# Designing a Nanobody Against an Asgard Lipoate–Protein Ligase

The target is a lipoate–protein ligase from the Asgard group; the sequence shown may be only one of its domains.

Target sequence: MKKGEYKIPGGKLVRIEVETKGQKLEAIEITGDFFLHPESSLEQIELQLIGTPLGVKDLERKIKDVLKQFQAQLLGVNPRQLAECIMSTVQGK

Starting nanobody, with residues numbered sequentially along the chain: QVQLVESGGGLVQAGGSLRLSCAASGFTSNNYDAYWYRQAPGKEREWVAAIDDNGSYTRYADSVKGRFTISRDNAKNTVYLQMNSLKPEDTAVYYCNVDYTIPDGDTLDYWGQGTQVTVSA

Co-folded model of the target and the binder:
Amino acid sequence: MKKGEYKIPGGKLVRIEVETKGQKLEAIEITGDFFLHPESSLEQIELQLIGTPLGVKDLERKIKDVLKQFQAQLLGVNPRQLAECIMSTVQGK
Amino acid sequence: QVQLVESGGGLVQAGGSLRLSCAASGFTSNNYDAYWYRQAPGKEREWVAAIDDNGSYTRYADSVKGRFTISRDNAKNTVYLQMNSLKPEDTAVYYCNVDYTIPDGDTLDYWGQGTQVTVSA
């Protein structure tokens, strides 16, 4: 499992653990000191990201979809930044 | 200023159809994702459908898949929800929601006032 830790400029700390199979996300854990409510949205983001093609745009879209489905509030990181953190972790950066 | 105005609601018998419109004004571009939500009496508001800025990506709640279609006309800055095979459980106030994306990836969130849909048995 690959791991990464990122300090968002003007934001919060994000930690990513990922496993990939082919060009798709196989497993993911997202942690950090950002705000997300309802908190159950995080598990849904992790769950719905599984199988997503590895690209910033695809990952960002999926994250936004979950936030809208749960009418969730995310502060300290935005969906694009989170997708970029995931891709950086996949790429070993 | 920015406004979202929903229209097309009304009373319809079960099995019937309605087309909702969401006219967006005050935006200088089509660079926004659009959503429909609904809220039935005594229930929490729920997400119904989504469409991206160019119309190529759509998603639906399981309860409406195959019956509802979201679309948009960017020349008119209008988002549509075609509702077919309506059921009494579709009775709700329907809300248009728009996320306007700014360059840093954050969004500006806008809501309409809603339009009533009532489906009688």

Every structure here is a computed prediction, and every change in binding is a model's score of such a predicted interface, not a laboratory measurement.

## 1. p.Asp33Asn

The starting design is the first incumbent. Its Asp33, in CDR1, forms a salt bridge with the target's Lys64, which lies on a helix. The swap to Asn keeps the size and shape but removes the negative charge. Is it correct to say that the p.Asp33Asn mutant outperforms the incumbent in binding the target?

Incorrect; it is predicted to underperform by a wide margin, and the incumbent stays. The model no longer places the binder with confidence, so no new contacts can be read for Asn33. The likely reason is the lost charge: a neutral amide cannot form a salt bridge with a lysine.

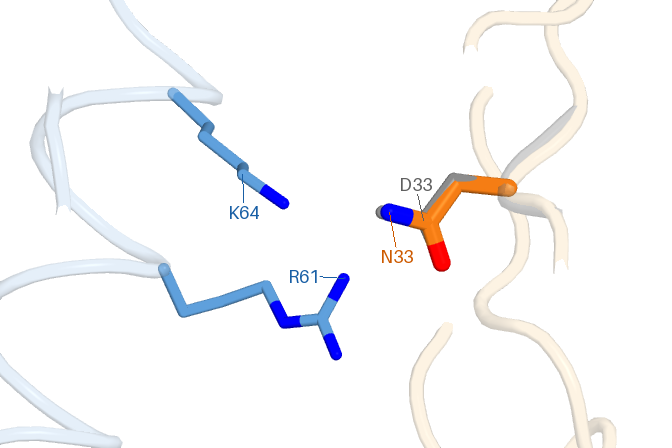
Close-up of p.Asp33Asn laid onto the earlier design's pose, with the old side chain in gray, the new one in orange and the target's Arg61 and Lys64 in blue. These views use one predicted model apiece and draw its polar contacts as dashes; the text goes by what most predictions agree on, which may be fewer bonds.

## 2. p.Tyr35Phe

Tyr35, also in CDR1, rests its ring against the target's Lys68. Changing it to Phe keeps the aromatic ring and removes only the hydroxyl. Is p.Tyr35Phe expected to increase the affinity of the binder for the target?

No; a large decrease is predicted, and the incumbent is unchanged. The modelled complex loses its confident arrangement, leaving nothing reliable to say about where Phe35 sits. The ring alone seems not to be enough here, which suggests that the hydroxyl matters, although the incumbent's contacts show no partner for it on the target.

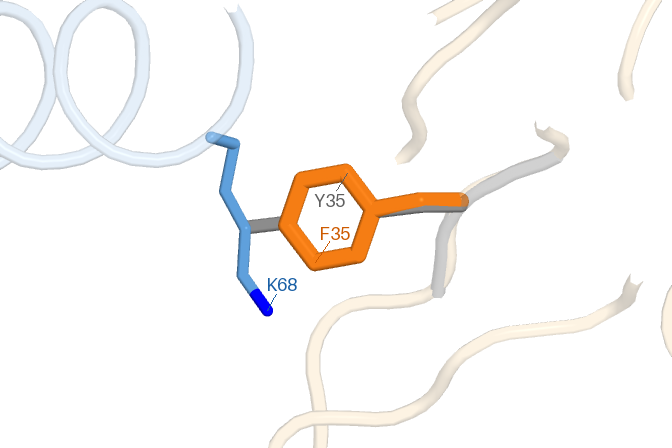
Close-up of p.Tyr35Phe laid onto the earlier design's pose, with the target's Lys68.

## 3. p.Asp33Leu

Back at Asp33 and its salt bridge with the target's Lys64, this swap brings in Leu, which is similar in length but greasy and uncharged. Should p.Asp33Leu be considered a gain-of-binding mutant?

No, it is predicted to lose binding, and heavily. The incumbent holds its place. Once again the model finds no dependable placement for the binder. Like Asn, Leu cannot offer a negative charge to the lysine, so both results fit the inference that this position needs an acid.

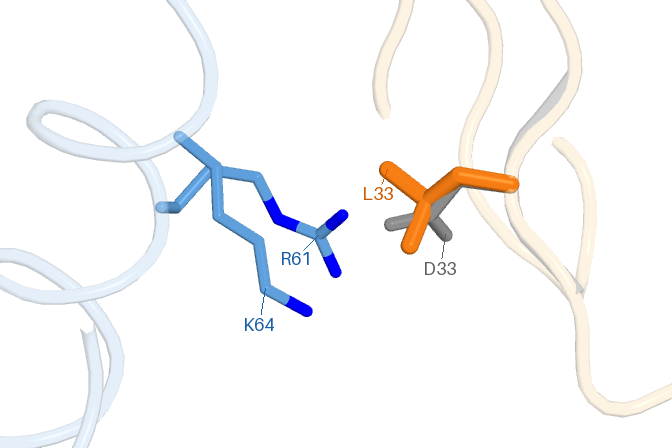
Close-up of p.Asp33Leu laid onto the earlier design's pose, with the target's Arg61 and Lys64.

## 4. p.Tyr35Arg

In the incumbent, Tyr35 lies against the target's Lys68. Arg is long enough to reach the same area, but it replaces a neutral ring with a positive charge. Would you expect p.Tyr35Arg to loosen this binder's hold on the target?

Yes, the prediction is that it loosens greatly, so the incumbent remains. The position of the binder becomes uncertain, and Arg35 has no contacts that can be trusted. A plausible reason is repulsion, since Arg would bring a positive charge towards a lysine, and the aromatic ring is gone as well.

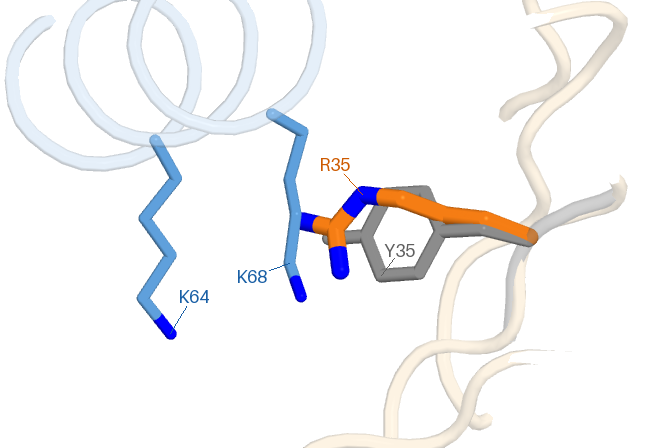
Close-up of p.Tyr35Arg laid onto the earlier design's pose, with the target's Lys64 and Lys68.

## 5. p.Gly105Leu

Gly105, in CDR3, has no side chain beyond a hydrogen and comes only marginally near the target's Asn78 and Arg80. The swap to Leu adds a bulky, greasy side chain. Is it correct to say that the p.Gly105Leu mutant outperforms the incumbent in binding the target?

Incorrect; the model expects it to do far worse, and the incumbent is kept. No trustworthy complex is predicted, so Leu105 cannot be assigned any contacts. The probable difficulty is bulk, in a spot where the incumbent has almost none.

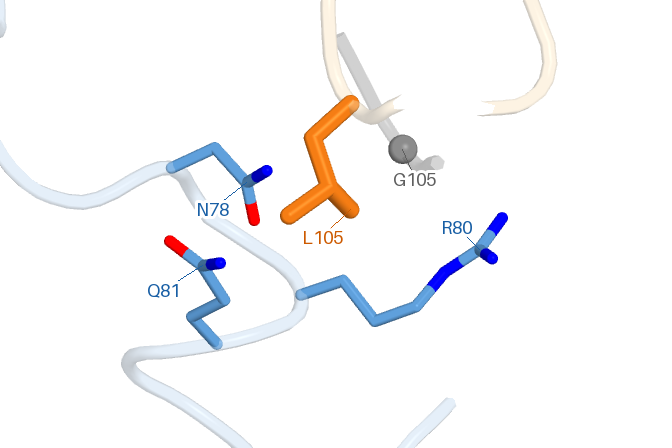
Close-up of p.Gly105Leu laid onto the earlier design's pose, with the target's Asn78, Arg80 and Gln81.

## 6. p.Tyr35Ser

Tyr35 and its packing against the target's Lys68 come up once more. Ser keeps a hydroxyl but gives up the whole ring. Is p.Tyr35Ser expected to increase the affinity of the binder for the target?

No; a steep decrease is predicted, and the incumbent stands. The model cannot settle on a pose, so the contacts of Ser35 are unknown. Ser is probably too small to cover the lysine as Tyr does. Set beside the Phe result, this suggests that neither the ring nor a hydroxyl is sufficient alone.

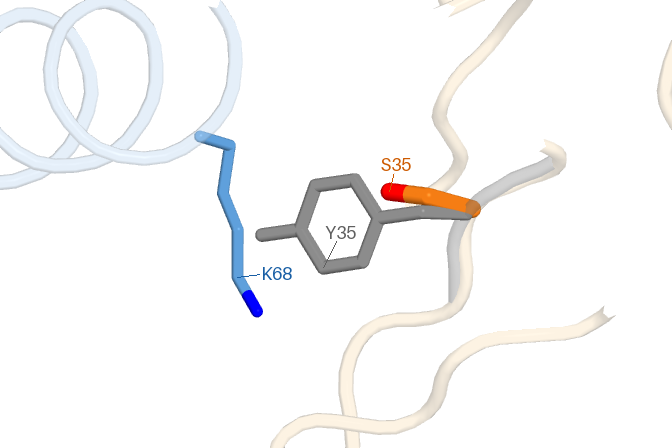
Close-up of p.Tyr35Ser laid onto the earlier design's pose, with the target's Lys68.

## 7. p.Asp109Tyr

Asp109, late in CDR3, makes a salt bridge with the target's Lys68. The swap to Tyr exchanges a small acid for a large, neutral aromatic. Should p.Asp109Tyr be considered a gain-of-binding mutant?

No, it is predicted to lose binding, though less drastically than the mutants before it. The incumbent stays. Here the model does give a pose, but a shifted one. Tyr109 packs against the target's Gln73, Thr101 against Asn78 and Asp106 against Leu75. The backbone of Gly105 gains a hydrogen bond to Asn78, while Asp104 and Asp106 lose theirs to that same residue. The large ring may be what forces the binder to resettle.

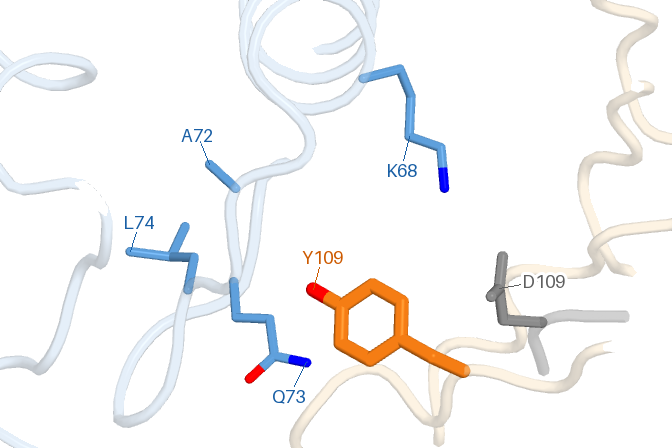
Close-up of p.Asp109Tyr, with the target's Lys68, Ala72, Gln73 and Leu74.

## 8. p.Arg59Gln

Arg59, in CDR2, forms a salt bridge with the target's Asp65 while sitting close to Lys62, a neighbor of like charge. Gln is polar but neutral, so it would ease the repulsion and give up the attraction. Would you expect p.Arg59Gln to loosen this binder's hold on the target?

Yes, a severe loosening is predicted, and the incumbent is retained. The binder is no longer confidently placed, and nothing can be said about Gln59's surroundings. The inference is that the attraction to Asp65 is worth more than relief from Lys62.

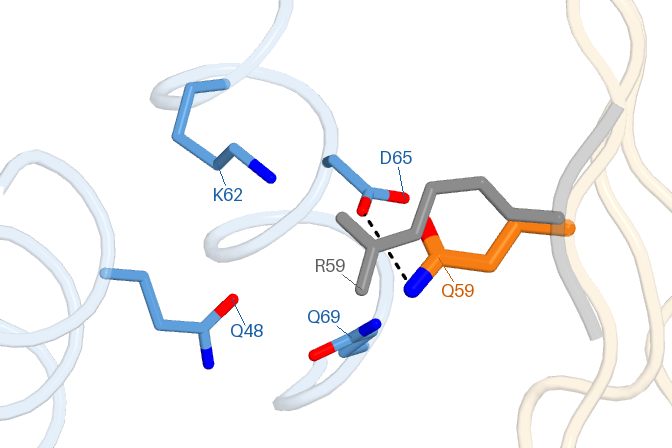
Close-up of p.Arg59Gln, with the target's Gln48, Lys62, Asp65 and Gln69.

## 9. p.Pro103Asp

Pro103, in CDR3, touches the target through its backbone, which hydrogen-bonds to Arg80. The swap to Asp replaces a rigid, nonpolar residue with an acidic one. Is it correct to say that the p.Pro103Asp mutant outperforms the incumbent in binding the target?

Correct; it is predicted to outperform it by a wide margin, and it becomes the new incumbent. Yet Asp103 makes no lasting contact with the target, and the backbone bond to Arg80 is absent. The contacts therefore do not explain the gain. One possibility is that an added negative charge suits a surface rich in lysine and arginine, even without touching it.

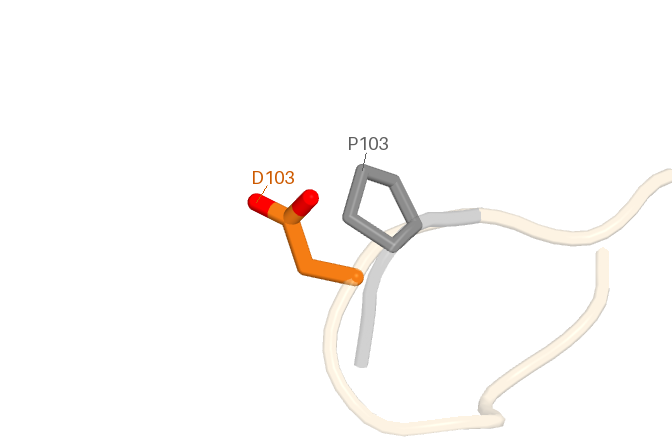
Close-up of p.Pro103Asp, where no target residue is close enough to be drawn.

## 10. p.Tyr57Phe

The incumbent now carries Asp103. Its Tyr57, in CDR2, packs against the target's Arg61 and Asp65 and also hydrogen-bonds to Asp65. Phe keeps the ring but cannot make that bond. Is p.Tyr57Phe expected to increase the affinity of the binder for the target?

No; a large decrease is predicted, and the incumbent with Asp103 stays. Phe57 still packs against Arg61 but loses Asp65, and the pose shifts. Elsewhere, Asp99 drops its salt bridge with Lys68, and Arg59 moves away from Lys62. Losing a polar group that faces an acid probably contributes.

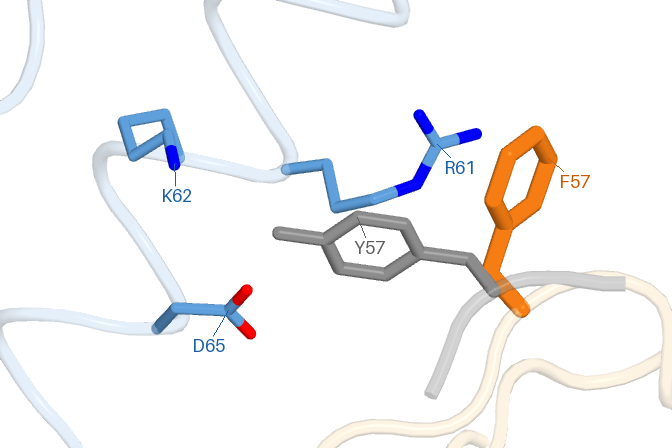
Close-up of p.Tyr57Phe, with the target's Arg61, Lys62 and Asp65.

## 11. p.Tyr35Phe, revisited

This is the same swap as in the second mutant, now made in the incumbent with Asp103. Tyr35 still packs against the target's Lys68, and Phe again removes just the hydroxyl. Should p.Tyr35Phe be considered a gain-of-binding mutant in this new setting?

No, it is again predicted to lose binding by a wide margin, so the incumbent is unaltered. The model still fails to place the binder securely. The improvement that came with Asp103 does not make up for the missing hydroxyl, which strengthens the inference that position 35 needs a complete tyrosine.

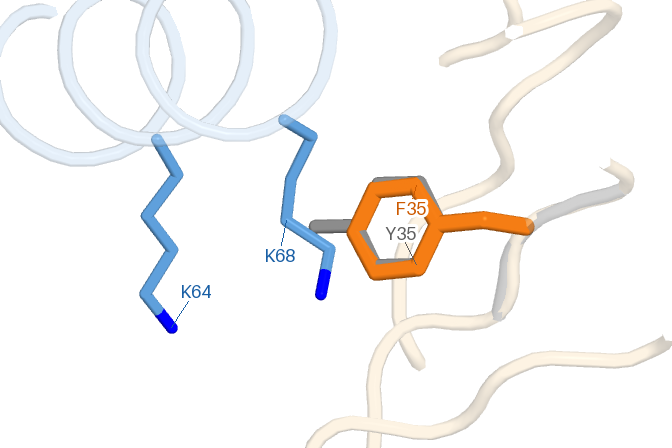
Close-up of p.Tyr35Phe laid onto the earlier design's pose, with the target's Lys64 and Lys68.

## 12. p.Asp109Ser

Asp109 still holds its salt bridge with the target's Lys68. Ser is small and polar like Asp, but has no charge. Would you expect p.Asp109Ser to loosen this binder's hold on the target?

No, it is predicted to tighten it, and the mutant takes over as incumbent, carrying Asp103 and Ser109. Ser109 has only a glancing contact with Lys68, so the gain comes despite a lost salt bridge, and the contacts do not account for it. What can be inferred is that the charge is dispensable here. The weaker result with Tyr at this position may then owe more to size.

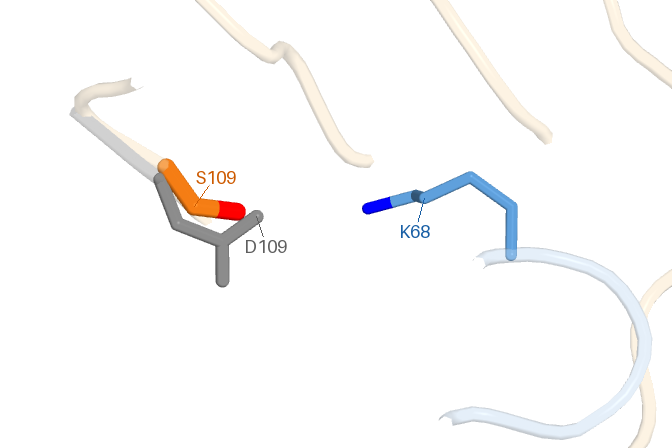
Close-up of p.Asp109Ser, with the target's Lys68.

## 13. p.Tyr35Gln

Tyr35 keeps its place against the target's Lys68 in the new incumbent. Gln offers a medium-sized, polar, uncharged side chain without a ring. Is it correct to say that the p.Tyr35Gln mutant outperforms the incumbent in binding the target?

Incorrect; it is predicted to fall far short, and the incumbent is kept. The interface cannot be modelled with confidence, so Gln35's contacts stay unknown. Polarity without aromaticity appears inadequate, in line with the Ser and Arg results.

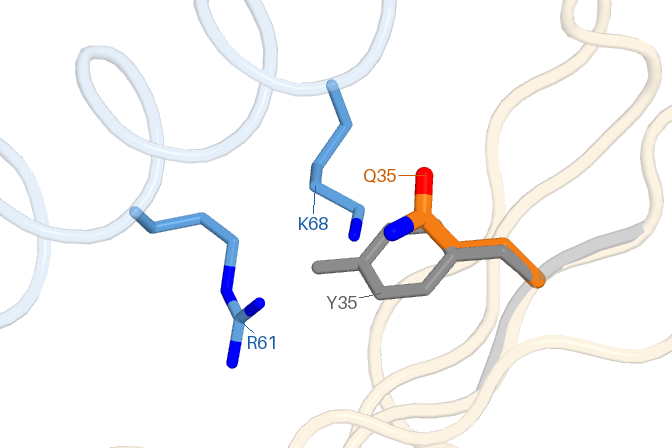
Close-up of p.Tyr35Gln laid onto the earlier design's pose, with the target's Arg61 and Lys68.

## 14. p.Tyr57Arg

Tyr57 packs against the target's Arg61 and Asp65 and hydrogen-bonds to Asp65. Arg is long and positively charged, which could suit the acid but not the arginine. Is p.Tyr57Arg expected to increase the affinity of the binder for the target?

No; essentially no change is predicted, and the incumbent is kept. Arg57 packs against Arg61 despite the like charges, and its contacts with Asp65 are gone. Elsewhere, the backbone of Asp103 gains a hydrogen bond to Arg80. A long side chain with a polar end may be enough to keep this position working.

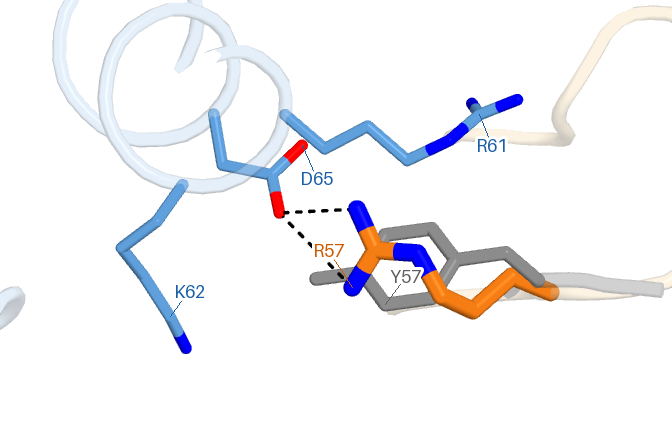
Close-up of p.Tyr57Arg, with the target's Arg61, Lys62 and Asp65.

## 15. p.Tyr57Val

The same Tyr57, with the same contacts to the target's Arg61 and Asp65, is now swapped for Val, which is short, branched and nonpolar. Should p.Tyr57Val be considered a gain-of-binding mutant?

No, the model predicts a heavy loss of binding, and the incumbent remains. It gives no reliable pose, so Val57's contacts cannot be described. Val lacks both the reach and the polar end that Tyr and Arg share, which is the likeliest explanation.

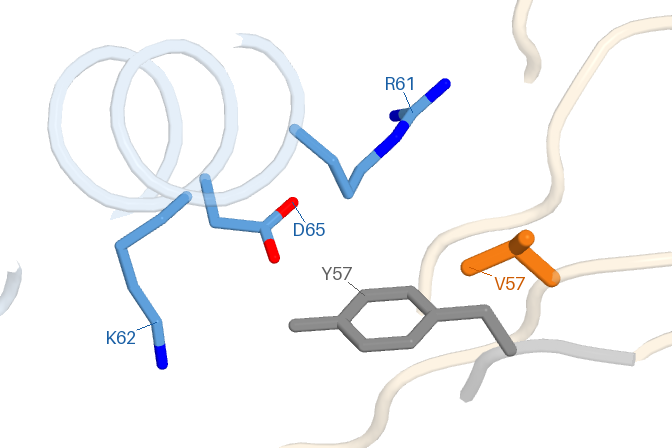
Close-up of p.Tyr57Val, with the target's Arg61, Lys62 and Asp65.

## 16. p.Asn97Asp

Asn97, in CDR3, hydrogen-bonds to the target's Lys68. Asp has nearly the same shape and adds a negative charge. Would you expect p.Asn97Asp to loosen this binder's hold on the target?

Yes, it is predicted to loosen it, clearly though not drastically, and the incumbent stays. Asp97 does form a salt bridge with Lys68, so the new contact looks favorable and does not explain the loss. Perhaps, with the binder's Asp99 already serving that lysine, a second acid adds more repulsion than attraction.

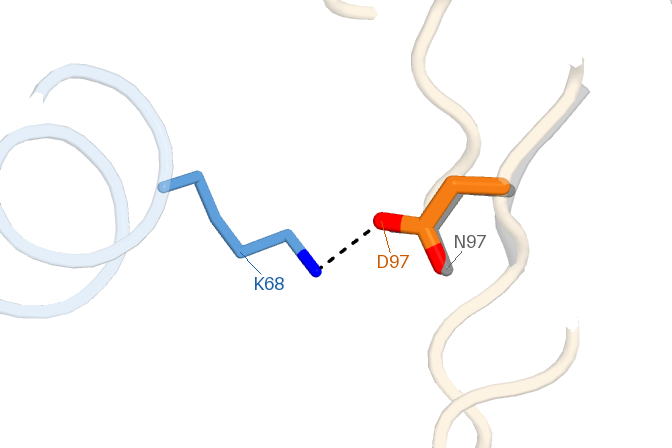
Close-up of p.Asn97Asp, with the target's Lys68.

## 17. p.Thr101Glu

Thr101, in CDR3, hydrogen-bonds to the target's Lys64 in the incumbent. Glu is longer and negatively charged. Is it correct to say that the p.Thr101Glu mutant outperforms the incumbent in binding the target?

Correct; it is predicted to outperform it, and it becomes the incumbent, now carrying Asp103, Ser109 and Glu101. Glu101 leaves Lys64 and forms a salt bridge with Arg80, and the binder's Asp104 gains one with Arg80 too. Opposite charges meeting at Arg80 offer a natural reason for the gain.

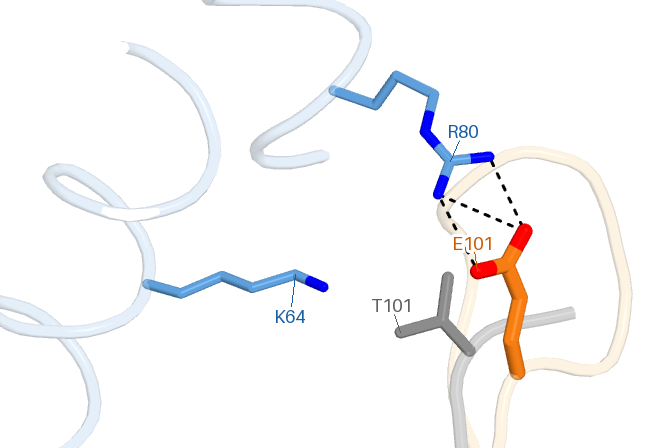
Close-up of p.Thr101Glu, with the target's Lys64 and Arg80.

## 18. p.Asp104Glu

Asp104, in CDR3, forms a salt bridge with the target's Arg80, and its backbone hydrogen-bonds to Asn78. Glu keeps the charge on a slightly longer side chain. Is p.Asp104Glu expected to increase the affinity of the binder for the target?

No; the prediction is about level, so the incumbent is retained. The backbone bond to Asn78 survives, but the salt bridge with Arg80 does not. Keeping the negative charge nearby may be enough to hold the score steady.

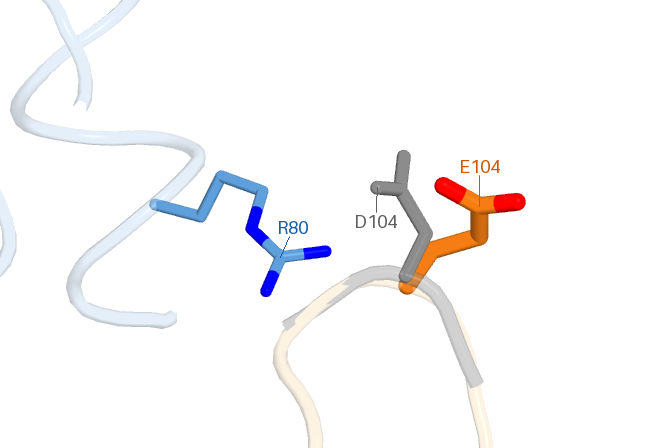
Close-up of p.Asp104Glu, with the target's Arg80.

## 19. p.Arg59Trp

In the current incumbent, Arg59 is listed only as lying close to the target's Lys62, a like charge. Trp removes that charge and brings a large aromatic. Should p.Arg59Trp be considered a gain-of-binding mutant?

No, it is predicted to lose binding severely, and the incumbent stands. The model has no firm pose to offer for Trp59. The incumbent's contacts alone would not foretell this. Still, Gln and Trp both lack a positive charge, and both fail, so the charge itself may be what counts.

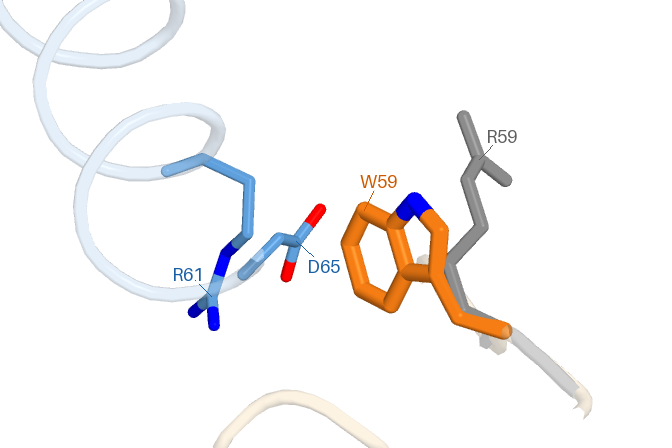
Close-up of p.Arg59Trp laid onto the earlier design's pose, with the target's Arg61 and Asp65.

## The final design

The overall best is the mutant p.Thr101Glu/p.Pro103Asp/p.Asp109Ser, predicted to bind far better than the starting design.

Final nanobody sequence: QVQLVESGGGLVQAGGSLRLSCAASGFTSNNYDAYWYRQAPGKEREWVAAIDDNGSYTRYADSVKGRFTISRDNAKNTVYLQMNSLKPEDTAVYYCNVDYEIDDGDTLSYWGQGTQVTVSA

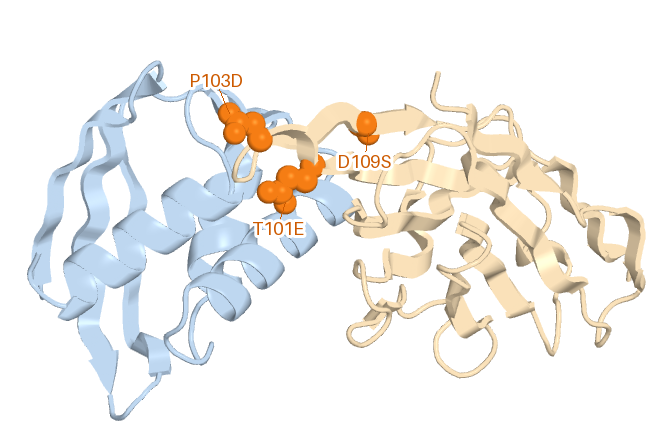
The whole final complex, with the target in pale blue, the binder in pale orange and the side chains that differ from the start as orange spheres.

## What this target wants from a binder

The predictions favor a binder that answers a largely positive surface, built around the target's Arg61, Lys64, Lys68 and Arg80, with well-placed acids. Position 33 needs a negative charge: neither a neutral look-alike nor a greasy residue serves. Position 101 gains from Glu, which pairs with Arg80, and position 104 accepts either acid. Asp at 103 brings a large predicted gain, though its contacts do not say why.

More acid is not always better. Asn is favored over Asp at 97, and at 109 small, neutral Ser beats Asp, while bulky Tyr fell behind in an earlier background.

In CDR1, position 35 calls for Tyr itself, since Phe, Ser, Gln and Arg all fail. In CDR2, position 57 favors a long side chain with a polar end, either Tyr or Arg, and position 59 favors Arg. Position 105 appears to need the smallness of Gly, though only Leu was tried.

Tyr37, Arg45, Trp47 and Asp99 also touch the target in the final model, but they were never varied, so their importance is untested. What the predictions advise against is neutralizing Asp33 or Arg59, trimming Tyr35 or Tyr57, and adding bulk at 105 or 109.